Engineer: The target is NifX, a bacterial nitrogen fixation protein. Its site combines helices, strands and loops, and we start from an 88-residue helical minibinder.

Target: MKIAFTTSDRIHINAHFGWAREIDVYEISDQGYEFIETLKFEGDLKQDGNEDKVTPKLEALYDCTIVYVSAIGGTAAAKLIKKGVTPVKAKSEQDKIVDVLDKLVQTLKGSPPPWLRKALQQKPSSFEDDLEEETVV

Starting binder: SDDFDFLLFYLYTALQFSLDEIKKKGKNEDEMKKVIREKAEKYYKIINDDDFDDEEFEEMVKELIELIIDNPEEAEEEFKDYLFFINQ

Predicted starting complex, target first:
């Protein structure tokens, strides 16, 4: 399962989704987590009245299950949800990425909530091993 | 149904991101409820590709107002299976 984090220091969940220059992506399972990549976006402030800063991020996050943010607009949140990506607000800008990942690993070891189980079924991390299910009767 | 509960959770999530705006625009509870309804309709249409079910939407707005205005403490219990690590 891929989890994304808007961050300015690669440690804290401290960036607004709309103008975050970097989004860190991790792979996570009940065995642990692994850093995958930093997605980079145009970071210069522009005259934002007509600038669509959200669409490139929506496209880049297509295979993520969750994106953690310090802030996001409700319309951008709804658009993420439409694409199967759940936005989650960090409690503060001091929240650490690794603390969230540790909690998510523990959740996956136990009984994950219904929305997370549904999200895992929609993002086929093990689907390639089960390709025969589609082609059999 | 599961689909109702998931959509309710998703609308609640999107509205939580607008909570400051709701509080600023809503000078009182009645105005806040109007802003909640307006935003919930917008987000519902985005998520459902404008496939609008009036009865479903009215039930969801009633629940969202309950969870945001009337009994915000109830949201943790209502979504405990959805939110338990969001509140960690």
């Amino acid at each position: 399962m891929k989890i994304a984090f808007t961050t300015s220091d690669r440690i804290h969940i401290n960036a607004h989704f709309g103008w975050a220059r970097e989004i860190d992506v991790y792979e996570i399972s009940d065995q642990g987590y692994e850093f995958i990549e930093t997605l980079k976006f145009e970071g210069d402030l522009k005259q934002d009245g007509n600038e669509d800063k959200v669409t490139p991020k929506l496209e880049a996050l297509y295979d993520c299950t969750i994106v953690y943010v310090s802030a996001i607009g409700g319309t951008a949140a709804a658009k993420l949800i439409k694409k199967g990506v759940t936005p989650v607000k960090a409690k503060s800008e001091q929240d650490k990425i690794v603390d969230v990942l540790d909690k998510l690993v523990q959740t996956l070891k136990g009984s994950p909530p219904p929305w997370l189980r549904k999200a895992l079924q929609q993002k086929p991390s093990s689907f390639e091993d089960d390709l025969e299910e589609e082609t059999v009767v | 149904s599961d689909d109702f509960d998931f959509l309710l959770f998703y609308l609640y999530t999107a509205l939580q991101f607008s909570l400051d705006e709701i509080k600023k625009k809503g000078k009182n509870e009645d105005e806040m409820k109007k802003v909640i309804r307006e935003k919930a309709e917008k987000y519902y249409k985005i998520i459902n590709d404008d496939d609008f079910d009036d009865e479903e939407f009215e039930e969801m707005v009633k629940e969202l107002i309950e969870l945001i205005i009337d009994n915000p403490e109830e949201a943790e219990e209502e979504f405990k299976d959805y939110l338990f690590f969001i509140n960690q």

Analyst: However plausible, all structures and binding effects here are predictions, not measurements. On binder helix 1, F17 nestles among target V69, I72, A77, P87, V88 and K89. Helix 2 lies along target G74 to K82, and helix 4 meets a patch around target W115.

Engineer: The first round is I47→V. Is that a stronger binder, a weaker one, or no change?

Analyst: A weaker binder, by prediction. I47 on helix 2 rests against target A78 and I81, which valine only grazes. Losing a methyl group probably leaves this nonpolar contact underfilled, and the starting design remains the running best.

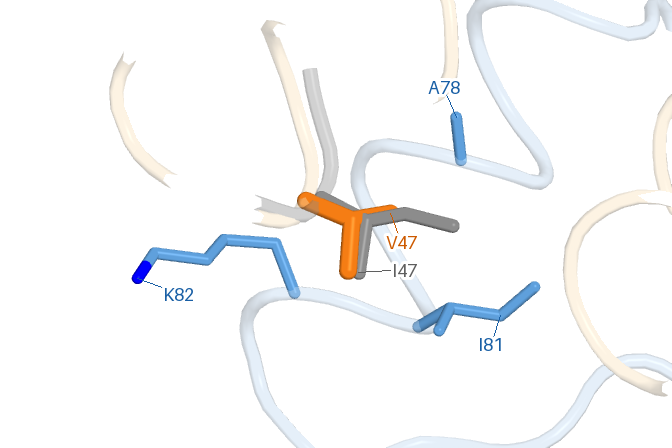
I47→V beside target A78, I81 and K82, with the old side chain gray, the new one orange and target residues blue. The close-ups each come from a single predicted structure, whose polar contacts are dashed; some don't hold up in repeat predictions, and the text doesn't count them.

Engineer: Does F17→E + Y82→E hold the target more tightly?

Analyst: Seemingly not; its predicted grip loosens greatly. E17 only skims the pocket that phenylalanine fills. On helix 4, E82 still meets target W115 but loses the backbone hydrogen bond to it. Charge likely suits these nonpolar surfaces poorly, though the two effects cannot be separated.

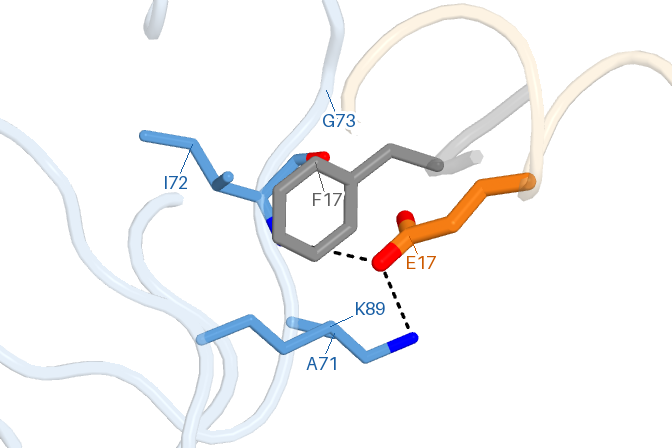
F17→E near target A71, I72, G73 and K89, with the old binder laid onto the new pose.

Engineer: Is Y82→V predicted to bind more strongly?

Analyst: No, it appears to bind more weakly. Valine touches target W115 without the backbone hydrogen bond, and binder F85 loses target L116. A short, branched side chain may seat helix 4 less well.

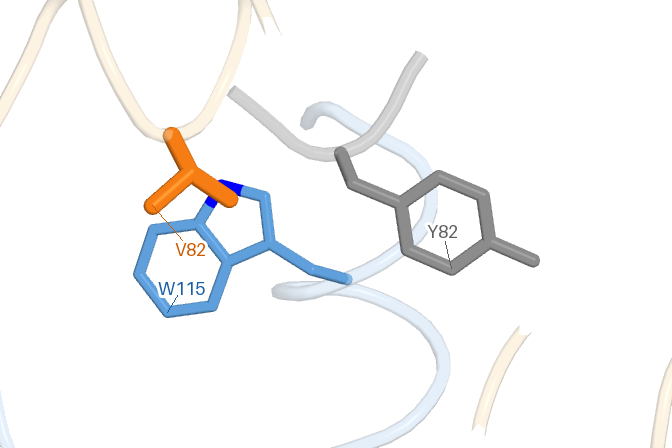
Y82→V beside target W115, with the old binder laid onto the new pose.

Engineer: For S18→A, which way does binding move, if at all?

Analyst: Upward: predicted binding improves, and A18 joins the running best. Both residues merely brush target G74, so contacts don't explain the gain. Alanine may stabilize helix 1 right beside binder F17.

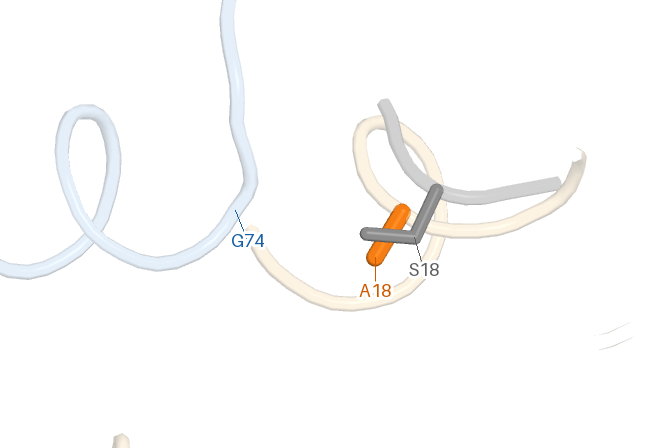
S18→A next to target G74.

Engineer: How would you sort I47→Q + F85→Y: stronger, weaker or unchanged?

Analyst: Much weaker in the prediction, with no reliable placement on the target. Beforehand, I47 meets target A78 and I81, while F85 on helix 4 sits among target I66, L104, T107, P113, W115 and L116. Both substitutions bring polar groups to largely hydrophobic patches, so either could be responsible.

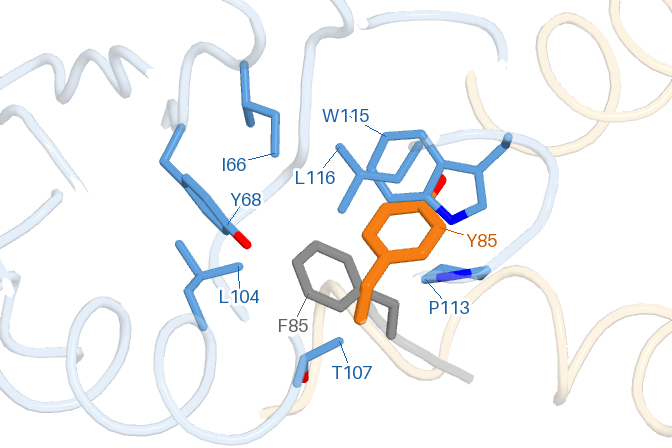
F85→Y laid onto the earlier pose, among target residues including I66, L104 and W115.

Engineer: Does L83→M tighten the hold?

Analyst: Seemingly not; the modelled grip stays similar. Neither side chain at this helix 4 position makes lasting contact with the target, which may be why the swap matters little. L83 stays.

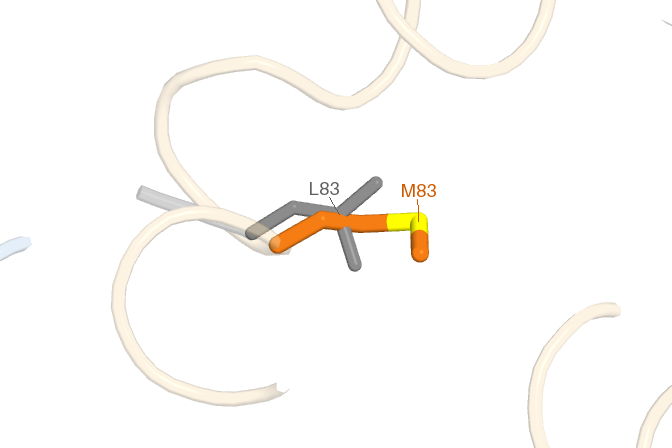
L83→M, with no target residue close enough to draw.

Engineer: Is stronger binding expected from I86→D?

Analyst: No, predicted binding is comparable. I86 on helix 4 lies against target V88 and W115, whereas aspartate forms a salt bridge with target K91. The charge pair may offset the lost hydrophobic contact. The running best keeps I86.

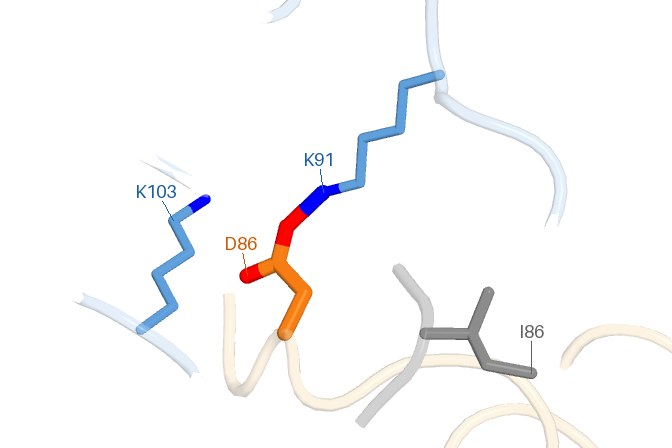
I86→D near target K91 and K103, with the old binder laid onto the new pose.

Engineer: What is the direction of any change with F17→K + D81→V?

Analyst: Steeply downward: computed binding deteriorates, and no dependable pose emerges. D81 on helix 4 originally only skirts target P113, P114 and W115, while F17 fills its pocket. A charge in that pocket is the likelier cause, although this round doesn't isolate it.

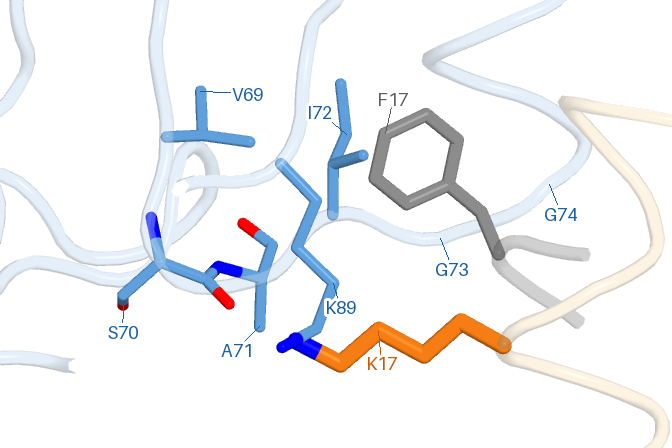
F17→K laid onto the earlier pose, near target V69 through G74 and K89.

Engineer: Stronger, weaker or no change for I86→N?

Analyst: No change is predicted, so I86 remains. Asparagine trades packing against target V88 and W115 for a hydrogen bond to the backbone of target K89. This position seems to accept polar residues that find a partner.

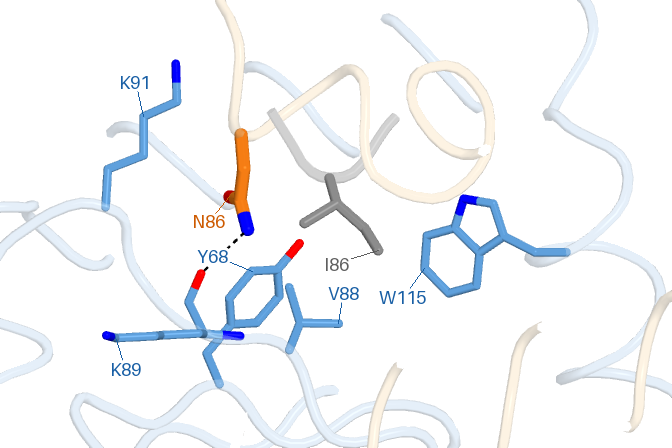
I86→N amid target Y68, V88, K89, K91 and W115.

Engineer: Does the F79→Y variant grip more firmly?

Analyst: Apparently not; its predicted hold is similar, and it isn't carried forward. Neither ring on helix 4 steadily touches the target. Elsewhere, binder Y82 gains a hydrogen bond to the backbone of target P87 while binder F17 loses target V69, changes that may cancel.

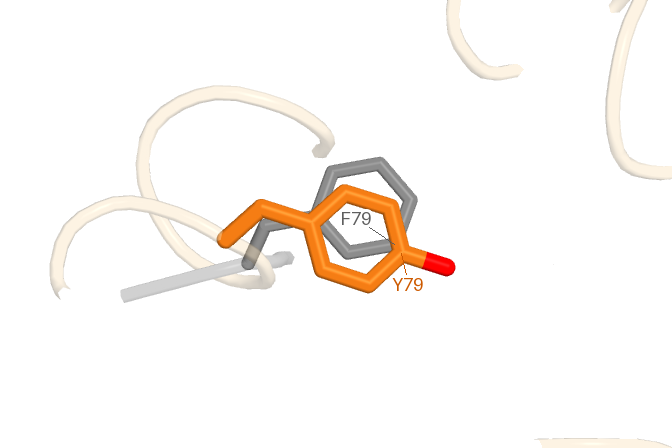
F79→Y, with no target residue near enough to show.

Engineer: Is D3→E + Y10→V predicted to bind more strongly?

Analyst: No, it appears to bind far more weakly. Both helix 1 positions keep their contacts, the acid glancing off target K118 and valine meeting target I81, though binder F6 loses target P114. That hardly explains so large a drop; perhaps tyrosine's bulk helps support this end of the interface.

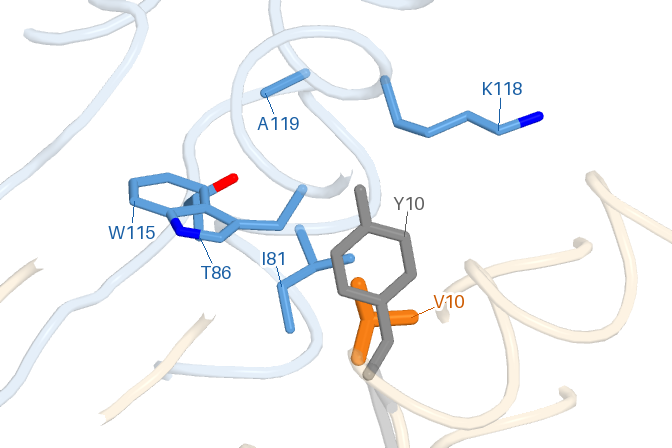
Y10→V with target I81, T86, W115, K118 and A119.

Engineer: Which way, if any, does F17→A shift binding?

Analyst: Downward: predicted binding deteriorates sharply. Of the pocket that surrounds phenylalanine, alanine retains only target I72. This substitution comes alone, so it shows that F17 matters, most likely because its ring fills the space.

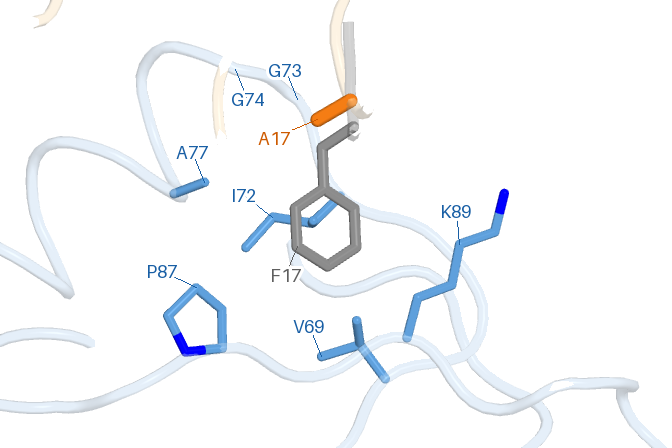
F17→A facing target residues including V69, I72, A77 and P87.

Engineer: Where does K42→R + D81→N belong: stronger, weaker or unchanged?

Analyst: Weaker, as modelled. K42 on helix 2 lies against target T75 and hydrogen bonds to it, but arginine scarcely reaches it. N81 gains contact with target P113 and a backbone hydrogen bond to target W115. The loss at T75 may outweigh those gains, though neither substitution is seen alone.

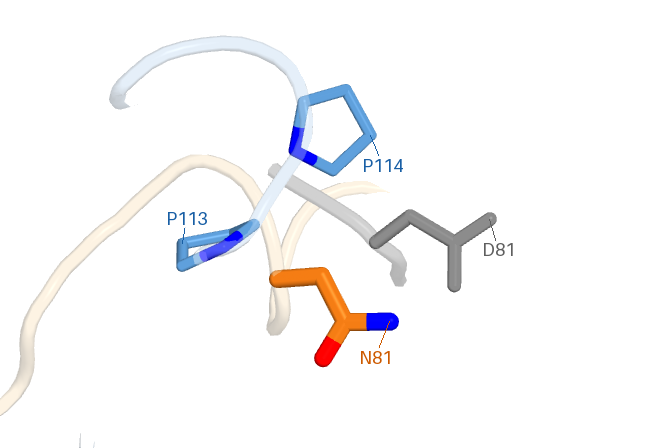
D81→N beside target P113 and P114.

Engineer: Does F17→Y + Y82→L hold on more tightly?

Analyst: Seemingly not; the computed grip is far looser. Y17 keeps most of the pocket and hydrogen bonds to the backbone of target P87 and K89, but loses target V69. L82 touches target W115 without the backbone hydrogen bond. Burying a hydroxyl may cost more than its bonds repay, but leucine could contribute too.

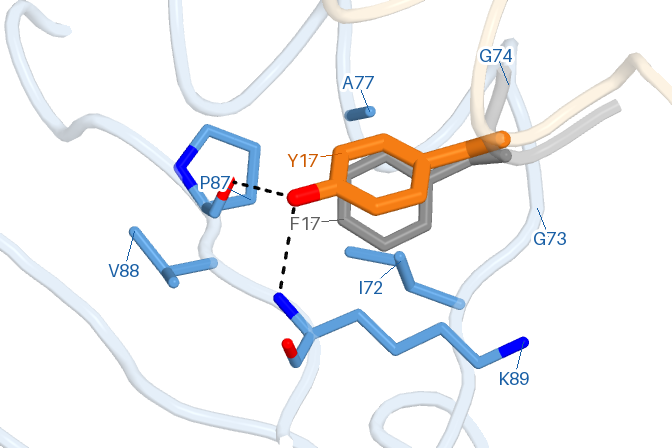
F17→Y among target residues including I72, A77, P87 and K89.

Engineer: Do the predictions have Y82→L + I86→F binding more strongly?

Analyst: No, it appears comparable, and neither is kept. Here L82 retains the backbone hydrogen bond to target W115 and adds target P114, while F86 covers target V88 and W115 as isoleucine does. That points toward Y17 as the previous round's problem, unless F86 is compensating for leucine.

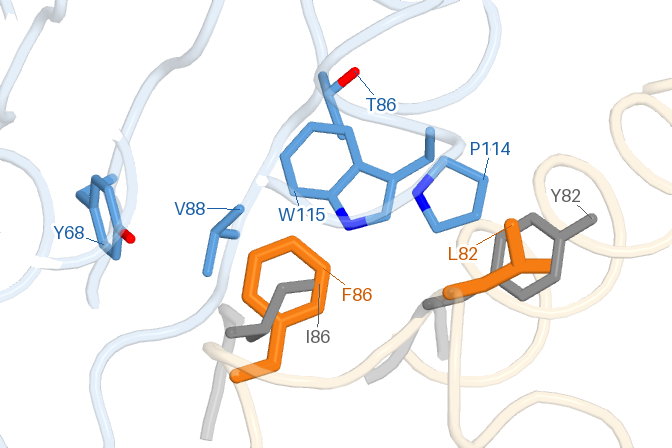
Y82→L + I86→F with target Y68, T86, V88, P114 and W115.

Engineer: For F17→L, what is the direction of any change?

Analyst: Downward, with a large loss of predicted binding. Leucine reaches target I72, P87 and K89 but gives up V69, A77 and V88. Hydrophobicity alone seems insufficient in a pocket that suits a broad, flat ring.

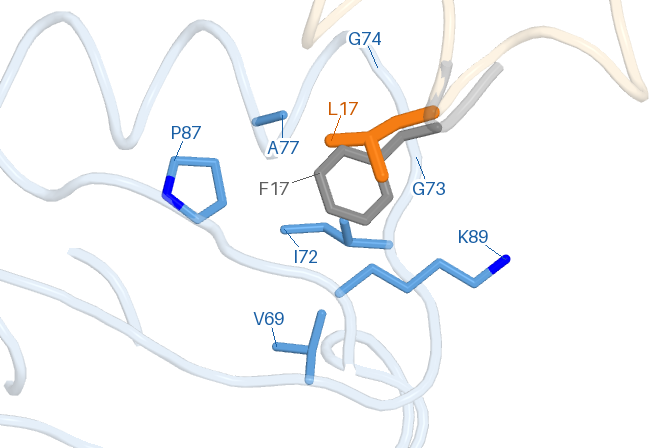
F17→L facing target residues including V69, I72, P87 and K89.

Engineer: Now Y82→V comes on the running best containing A18. Stronger, weaker or no change?

Analyst: Weaker again, by prediction. Valine keeps contact with target W115 but drops the backbone hydrogen bond, and this time binder I86 loses target V88. The repeat supports the idea that valine unsettles helix 4.

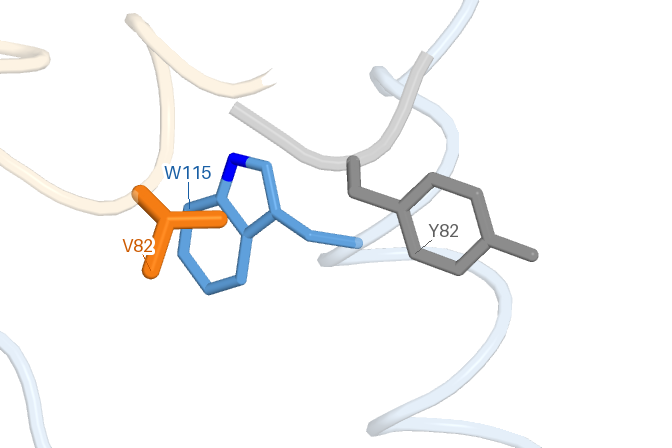
Y82→V against target W115, with the old binder laid onto the new pose.

Engineer: Does T13→I + D70→E give a tighter hold?

Analyst: Seemingly yes; the predicted hold is much tighter, and both enter the running best. On helix 1, T13 brushes target P87, and isoleucine lightly touches target I81 as well. Position 70 on helix 3 has no lasting target contact either way. Binder F85 gains packing and a backbone hydrogen bond with target K103, while binder F6 loses target P114. Extra nonpolar surface may help, as may glutamate's preference for helices, but neither substitution can take sole credit.

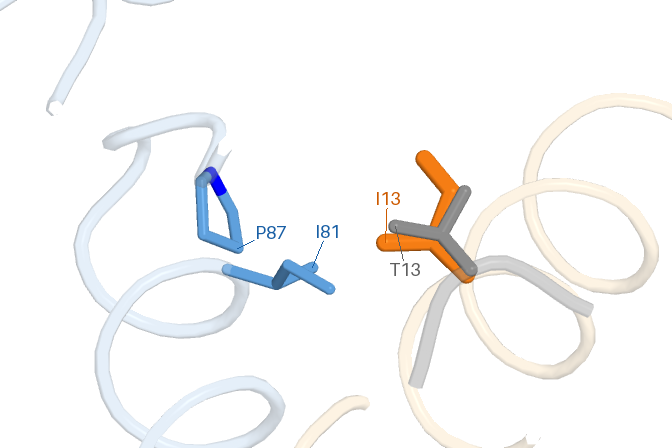
T13→I beside target I81 and P87.

Engineer: Which design is best overall?

Analyst: The one carrying T13→I + S18→A + D70→E, predicted to bind far better than the start and with a confidently modelled interface.

Final binder: SDDFDFLLFYLYIALQFALDEIKKKGKNEDEMKKVIREKAEKYYKIINDDDFDDEEFEEMVKELIELIIENPEEAEEEFKDYLFFINQ

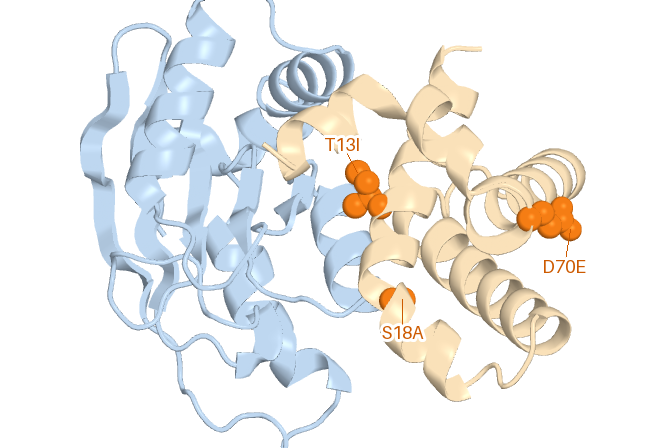
The final complex, with the target pale blue, the binder pale orange and the side chains changed by T13→I + S18→A + D70→E as orange spheres.

Engineer: So what does this target want from a binder?

Analyst: The predictions favor phenylalanine at binder position 17, filling the pocket around target V69, I72 and P87. Smaller residues fare much worse, as does every pair that puts a charge or hydroxyl there. Nearby, they favor alanine at 18, and isoleucine at 13 together with glutamate at 70. Helix 2 does better with isoleucine than valine at 47, against target A78 and I81.

At binder position 82, tyrosine suits target W115, leucine may be tolerated, and valine is best avoided. The backbone hydrogen bond there isn't evident in the final design, so it may not be essential. Keeping the aromatic Y10 and F85 and the hydrogen-bonding K42 on the binder looks prudent, though that evidence comes from paired substitutions. There is more freedom at 79 and 83, which tolerate conservative swaps, and at 86, where either hydrophobic packing or a polar contact gives similar predicted binding.